Designing a nanobody against dihydrodipicolinate reductase

A tryptophan on a strand, just past a short loop, is the landmark of this site on dihydrodipicolinate reductase from Alphaproteobacteria. The binder is a nanobody, and the target sequence may be only one domain of the protein. All structures and binding effects here come from prediction, and none is measured.

Target: MLRSLAICGVLMLAALPARAEFATVQDRATFLDLVAGRTLSRPMVTLKVTPDGAISGQGALWQVTGAWTWREGYFCRDLNWGGDALGYDCQVVLARGDTIRFVAERGRGDQAEFKLR

Starting nanobody: QVQLQESGGGLVQAGGSLRLSCAASGTTKTKNANGWYRQAPGKERELVAGINNTLKRRYADSVKGRFTISRDNAKNTVYLQMNSLKPEDTAVYYCAVHAWEEGYLMIVQIYWGQGTQVTVSS

Predicted starting complex, target first:
Amino acid sequence: MLRSLAICGVLMLAALPARAEFATVQDRATFLDLVAGRTLSRPMVTLKVTPDGAISGQGALWQVTGAWTWREGYFCRDLNWGGDALGYDCQVVLARGDTIRFVAERGRGDQAEFKLR
Amino acid sequence: QVQLQESGGGLVQAGGSLRLSCAASGTTKTKNANGWYRQAPGKERELVAGINNTLKRRYADSVKGRFTISRDNAKNTVYLQMNSLKPEDTAVYYCAVHAWEEGYLMIVQIYWGQGTQVTVSS
């Protein structure tokens, strides 16, 4: 906070958090500011995304490996899970605080959220 | 939706063997791997063994060399051969499917069986 609660903010109380809505990540540099050097985590999955275009991590018992590029405002990636190819997809990226959201199929598909740590 | 049914548990003397089976029914449009887990009273559920679609296998250190996971795709069944059983292997054994959703980012779902009791007396 907290600035002047001058109220001009909003009323209340506190303790909170406000508002943060998810904001679309529009470029590669902003994406890397969020993810480089951090671990993306959700139940049974941890990932690292590195500036050289690599993805590494673990899903349940099995290693995740892969590659990514930033193309036309999308995070595009190809992944392997324990030797099993998961396919190529381009995704919209959004962020809110320490939460990053990916929306598959260029924003038309399902979504997943990770914590950044 | 996947439904899993374990069988083959029971009471056995230390040094003995059991073979657990896990039959899967239902379908998923996802890539899958299989696991066996166990939970002893008062403890958290722990990995015992896993096998994936490319036949890579993983084992907990405590069971390496004694347990073998395998699968029969024609029967849609996963097996755990447990040899040289010890009293500390006593637990409820659960089979599991680890599934990745097609088209989803890195979402792992896990489906559990109901469990089968294994008791190793000394």

Numbering runs sequentially along each chain, with no antibody scheme, and swaps always refer to the binder. The landmark is target W62, which meets binder A33 in CDR1 and N52 and R58 in CDR2. Binder K31 and N53 face target D84, while CDR3 spreads over a greasy patch that includes target M44, V64, W81 and L86. Each variant is built on the current lead, at first the starting design.

1. The Y104D+L105D variant is set against the current lead, and its predicted binding is inferior. Both original CDR3 residues only graze the target. The new D104 makes a backbone hydrogen bond to target Q91 but sits near target E105, and D105 lands against target D110. Repulsion between like charges is the likely cost, and neither swap is kept.

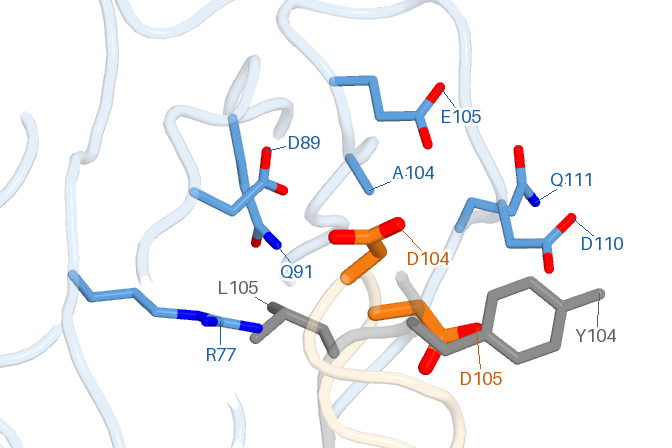
Y104D+L105D near target Q91, E105 and D110, with old side chains gray, new ones orange and target residues blue. In every panel, a dashed line is a polar contact in that particular model; the text goes by what most predictions agree on, which may be fewer bonds.

2. It seems that G50N+L105Y, placed in the current lead, is strongly unfavorable to predicted binding. Binder G50 in CDR2 lies just within reach of target L61 and W62, and L105 brushes target R77, Q91, F102 and A112. Both swaps add bulk, so crowding is possible, but the variant cannot be placed reliably and its contacts offer no explanation.

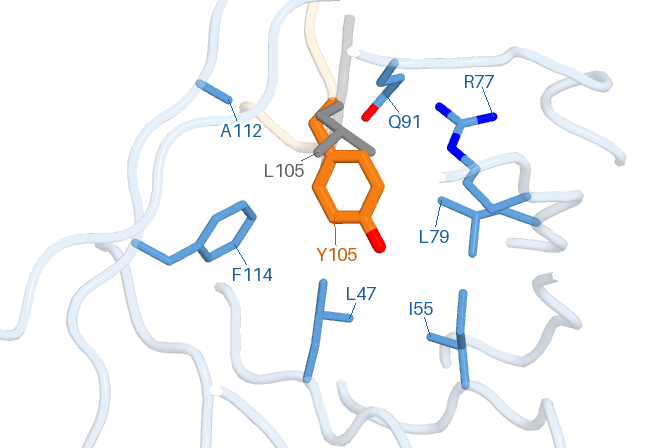
L105Y with target R77, Q91, A112 and F114.

3. According to the prediction, R58K+W100M makes the binder much better at holding the target. In CDR2, K58 preserves the arginine's hydrogen bond to the target L61 backbone and its contact with target W62. In CDR3, M100 still rests on target W81 and L86 but gives up the tryptophan's contacts with G59 and V64. A slim, flexible chain may fit here more comfortably, though the contacts alone do not explain the gain. The pair enters the lead.

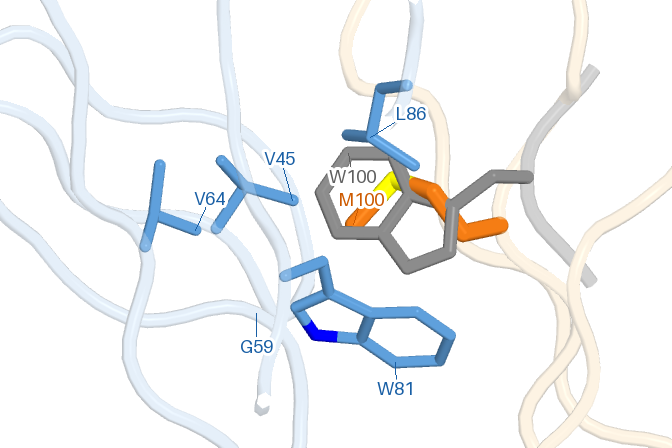
W100M among target G59, V64, W81 and L86.

4. Set against this new lead, K58V+I107W has inferior predicted binding. Binder V58 still touches target W62, but valine has no side-chain donor, and the hydrogen bond to the L61 backbone disappears. In CDR3, W107 leans on target R42, whereas isoleucine lay against A112. New hydrogen bonds elsewhere, including binder H98 to target W62, apparently do not compensate, and the lead stands.

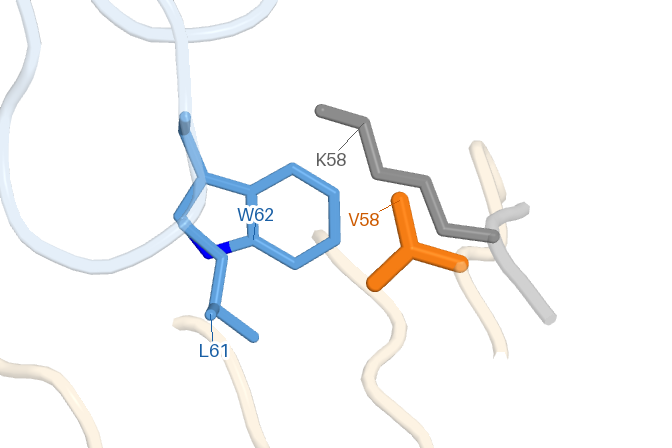
K58V beside target L61 and W62.

5. N52V+H98R appears highly unfavorable to modelled binding. In the lead, binder N52 rests on target W62 and hydrogen-bonds to the G82 backbone, while H98 in CDR3 lies against target A60 and L61. Valine cannot supply that bond, and arginine brings a long, charged chain to a nonpolar spot. Either could be responsible, but with no trustworthy placement these remain guesses.

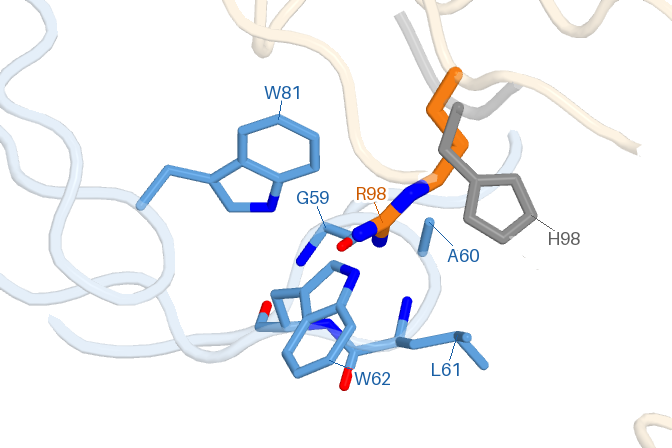
H98R laid onto the earlier design's pose, near target A60, L61 and W62.

6. The prediction has K31V+I107S making the binder much worse at holding the target. Binder V31 touches the same target residues as the lysine, W81, D84 and L86, but offers no positive charge to the aspartate. S107 leaves target A112 and scarcely reaches R42, and binder E102 now sits near the like-charged target D110. Poorer charge pairing and lost nonpolar contact may both contribute.

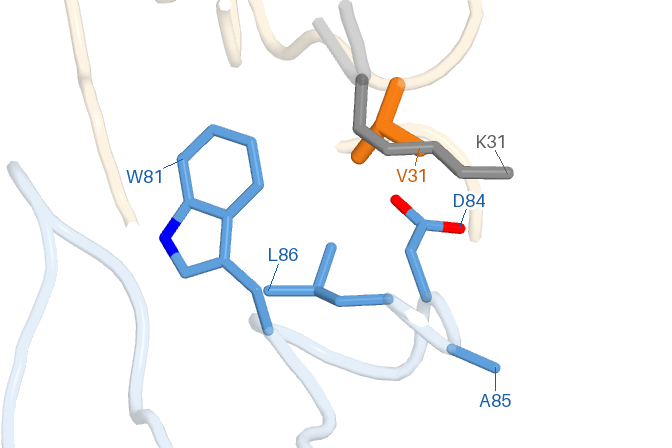
K31V beside target W81, D84 and L86.

7. The M100V+I110Y variant is compared with the current lead, and its computed binding is weaker. Binder V100 retains target W81 and L86, while Y110, late in CDR3, keeps target M44 and adds A60. The contacts do not account for the decline, although a short branched residue and a large ring may each fit less well than what they replace.

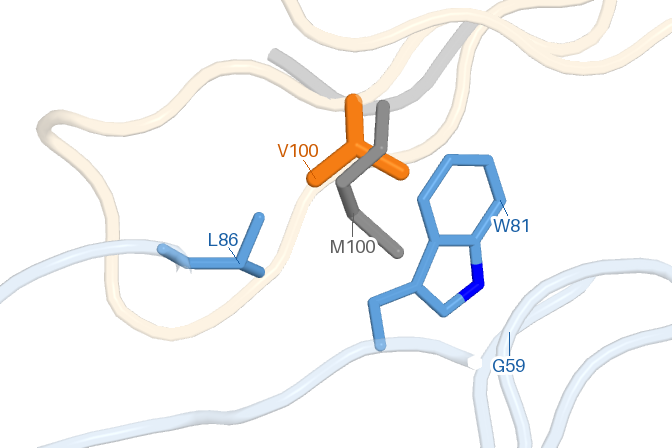
M100V with target G59, W81 and L86.

8. It seems that N52G+Y104M is very unfavorable to predicted binding. Binder G52 all but loses target W62 and no longer bonds to the G82 backbone, and neighboring binder T54 loses its own bond to G82. At 104, methionine keeps the backbone hydrogen bond to target R77, drops the one to Q91, and shifts from D89 to D110. The paired loss at target G82 suggests that N52 helps position CDR2, though its effect is not isolated.

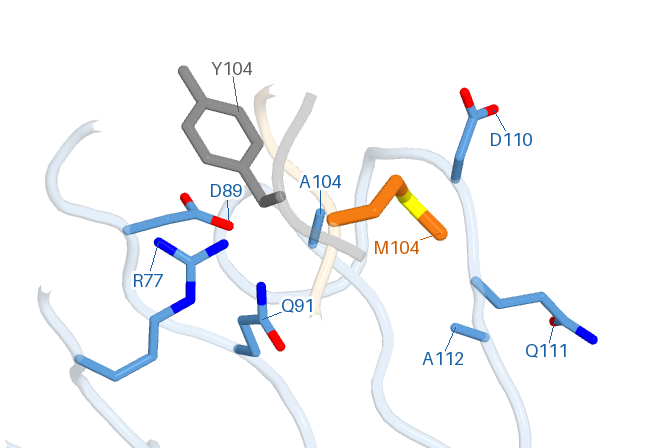
Y104M near target R77, D89, Q91 and D110.

9. According to the prediction, T54V+I107S leaves the binder worse at holding the target. Valine has nearly threonine's shape but lacks its hydroxyl, so binder V54 touches target G83 and D84 without bonding to the G82 backbone. S107 trades contact with target A112 for a hydrogen bond to R42. That bond and a restored salt bridge from binder K31 to target D84 apparently fail to cover the losses.

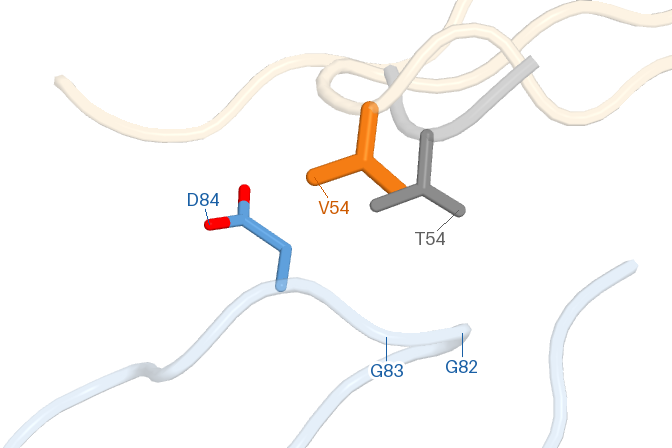
T54V beside target G82, G83 and D84.

10. Y104Q+I107V is set against the current lead, and the two are about equal in predicted binding. Binder Q104 retains the contact with target D89 and hydrogen bonds to R77 and Q91, and adds a bond to the L86 backbone. V107 rests on target R42 instead of A112. Position 104 therefore seems not to require a ring, unless the two swaps offset each other. The lead is unchanged.

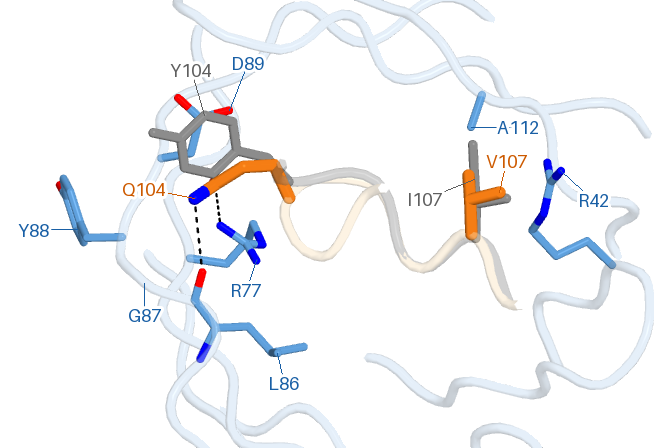
Y104Q+I107V with target R42, R77, L86, D89 and A112.

11. N32F+Y104L looks unfavorable to modelled binding. Binder residue 32 in CDR1 only skims target W81, whether asparagine or phenylalanine. L104 moves from target D89 to D110 and Q111 and loses the backbone hydrogen bonds to R77 and Q91. Methionine drifted similarly, which hints that these aliphatic chains seat this part of CDR3 poorly.

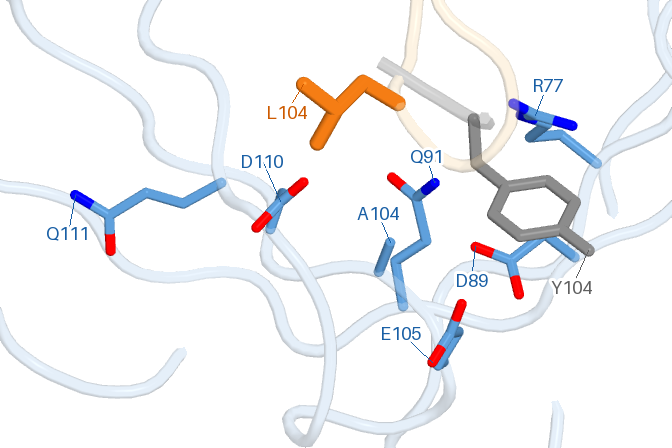
Y104L near target R77, Q91, D110 and Q111.

12. N53R+Y104F is predicted to make the binder better at holding the target. Binder R53 turns a hydrogen bond with target D84 into a salt bridge, a natural match for an acidic side chain. F104 lies against target G87, D89, A104 and E105 and keeps the backbone bond to Q91, though not to R77. Charge pairing and broader ring contact may both help, and both swaps join the lead.

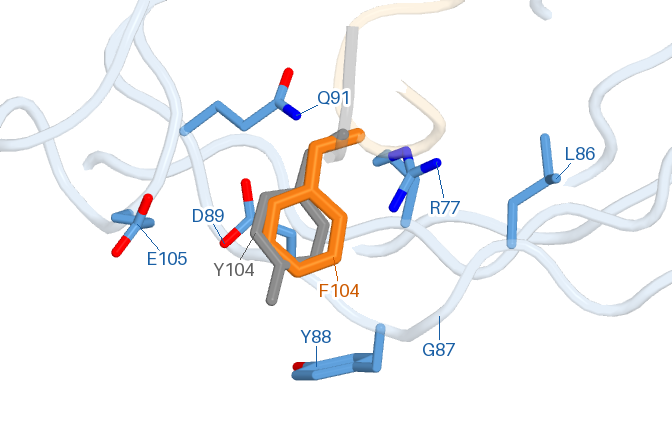
Y104F with target R77, G87, D89, Q91 and E105.

13. Against the updated lead, the predicted binding of I51D+L105M is far inferior. Binder I51 hardly meets target W62, while L105 by now contacts target F102, A104, D110, Q111 and A112. No dependable complex emerges to show what changes. Position 51 usually points into a nanobody's core, so an aspartate there may disturb the fold beneath CDR2.

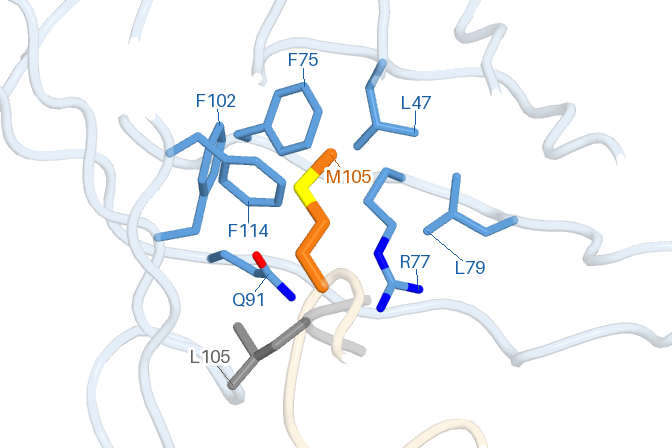
L105M among target F75, R77, Q91 and F102.

14. It seems that L105T+V108M is favorable to predicted binding. The smaller binder T105 retains only target D110 and Q111. M108, also in CDR3, keeps target M44 and V45 and extends to G59, A60 and W81, while binder F104 regains its backbone bond to target R77. Methionine's reach across the nonpolar patch is a plausible reason, though neither swap is tested alone. Both are carried forward.

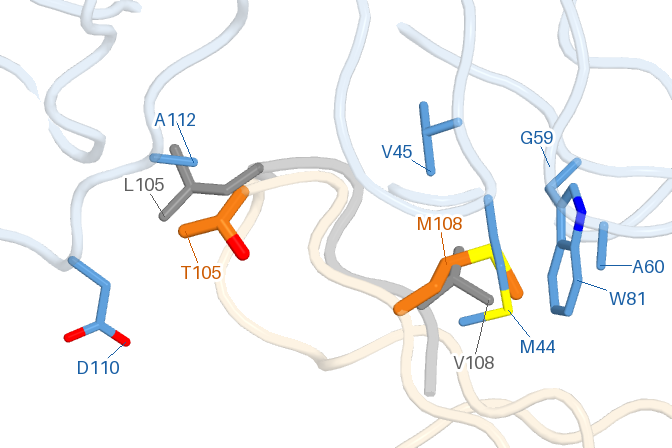
L105T+V108M with target M44, V45, A60, W81 and D110.

15. According to the prediction, G50E+I51D makes the binder far worse at holding the target. The original CDR2 residues have only marginal contact near target W62, and the variant yields no credible arrangement. Each swap echoes an earlier large drop, one adding a side chain at 50 and the other a charge at 51. These positions may matter mainly for the binder's own shape.

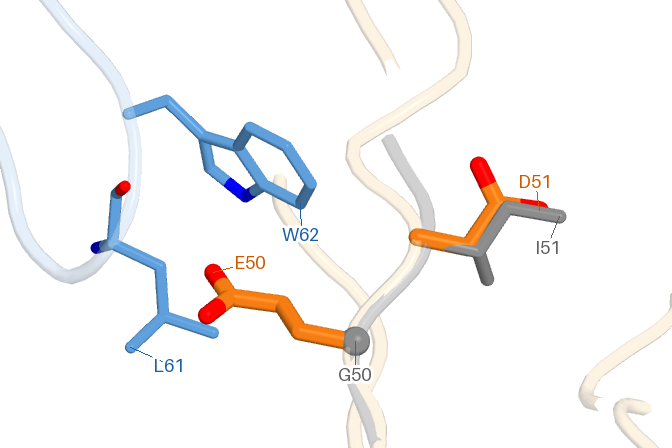
G50E+I51D laid onto the earlier design's pose, beside target L61 and W62.

16. The T54H+I110F variant is set against the current lead, and its modelled binding is inferior. Binder H54 hydrogen-bonds to target D84 and the G83 backbone but gives up G82, as valine did. F110 touches only target M44, just as isoleucine does. Binder A33 also loses target W81, and binder K56 loses target W62, so the larger side chains may nudge the loops out of position.

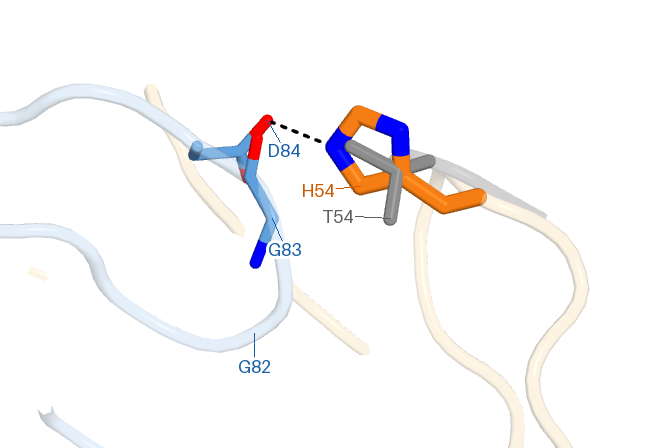
T54H beside target G82, G83 and D84.

17. I51V+I110L appears inconsequential for predicted binding. Binder V51 remains at the fringe of target W62, and L110 keeps target M44. Elsewhere, binder K31 gains target W81 while binder H98 loses target L61. Both swaps preserve aliphatic character, which probably explains the tolerance, and the lead stays as it is.

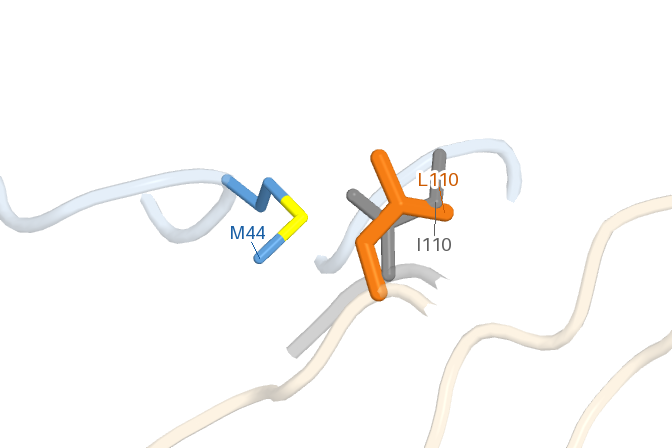
I110L against target M44.

The best design overall is variant 14, which carries N53R+R58K+W100M+Y104F+L105T+V108M. It is predicted to bind far better than the starting design, and its interface is modelled with confidence.

Final nanobody: QVQLQESGGGLVQAGGSLRLSCAASGTTKTKNANGWYRQAPGKERELVAGINRTLKRKYADSVKGRFTISRDNAKNTVYLQMNSLKPEDTAVYYCAVHAMEEGFTMIMQIYWGQGTQVTVSS

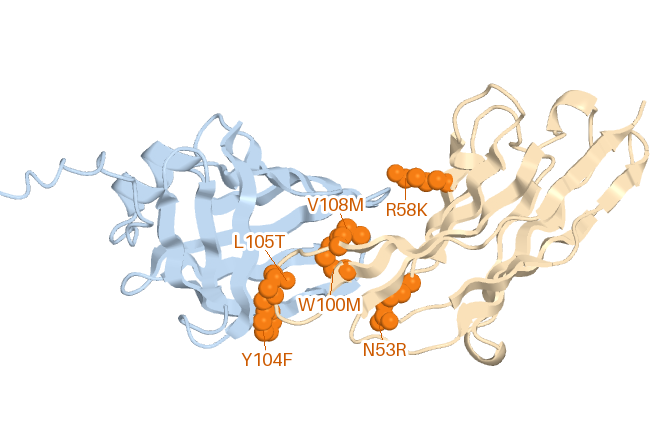
The whole final complex, with the target pale blue, the binder pale orange and side chains that differ from the start as orange spheres.

What does this target want? Since every swap comes in a pair, preferences at single positions are inferences. Around target W62 and the G82 loop, the predictions favor hydrogen bonds to the target backbone, supplied by binder N52, T54 and K58. Beside target D84 they favor positive charge, with binder R53 forming the salt bridge and K31 close by.

Over the greasy patch, the predictions favor flexible nonpolar chains in CDR3: binder M100 on target W81 and L86, M108 reaching from target M44 to W81, and the unvaried M106 against target V45, L47, V64, L79 and L86. Binder H98 covers target A60 and L61, and medium aliphatic residues suit binder 107 and 110. Position 104 does best with phenylalanine, lying near target D89 with its backbone bonded to target R77 and Q91, and threonine suffices at 105.

The predictions argue against acidic side chains facing target E105 and D110, aromatic rings at binder 107 and 110, serine at 107, and giving up the CDR2 hydrogen bonds. They also favor keeping glycine at binder 50 and an aliphatic residue at 51, even though both lie at the margin of the interface.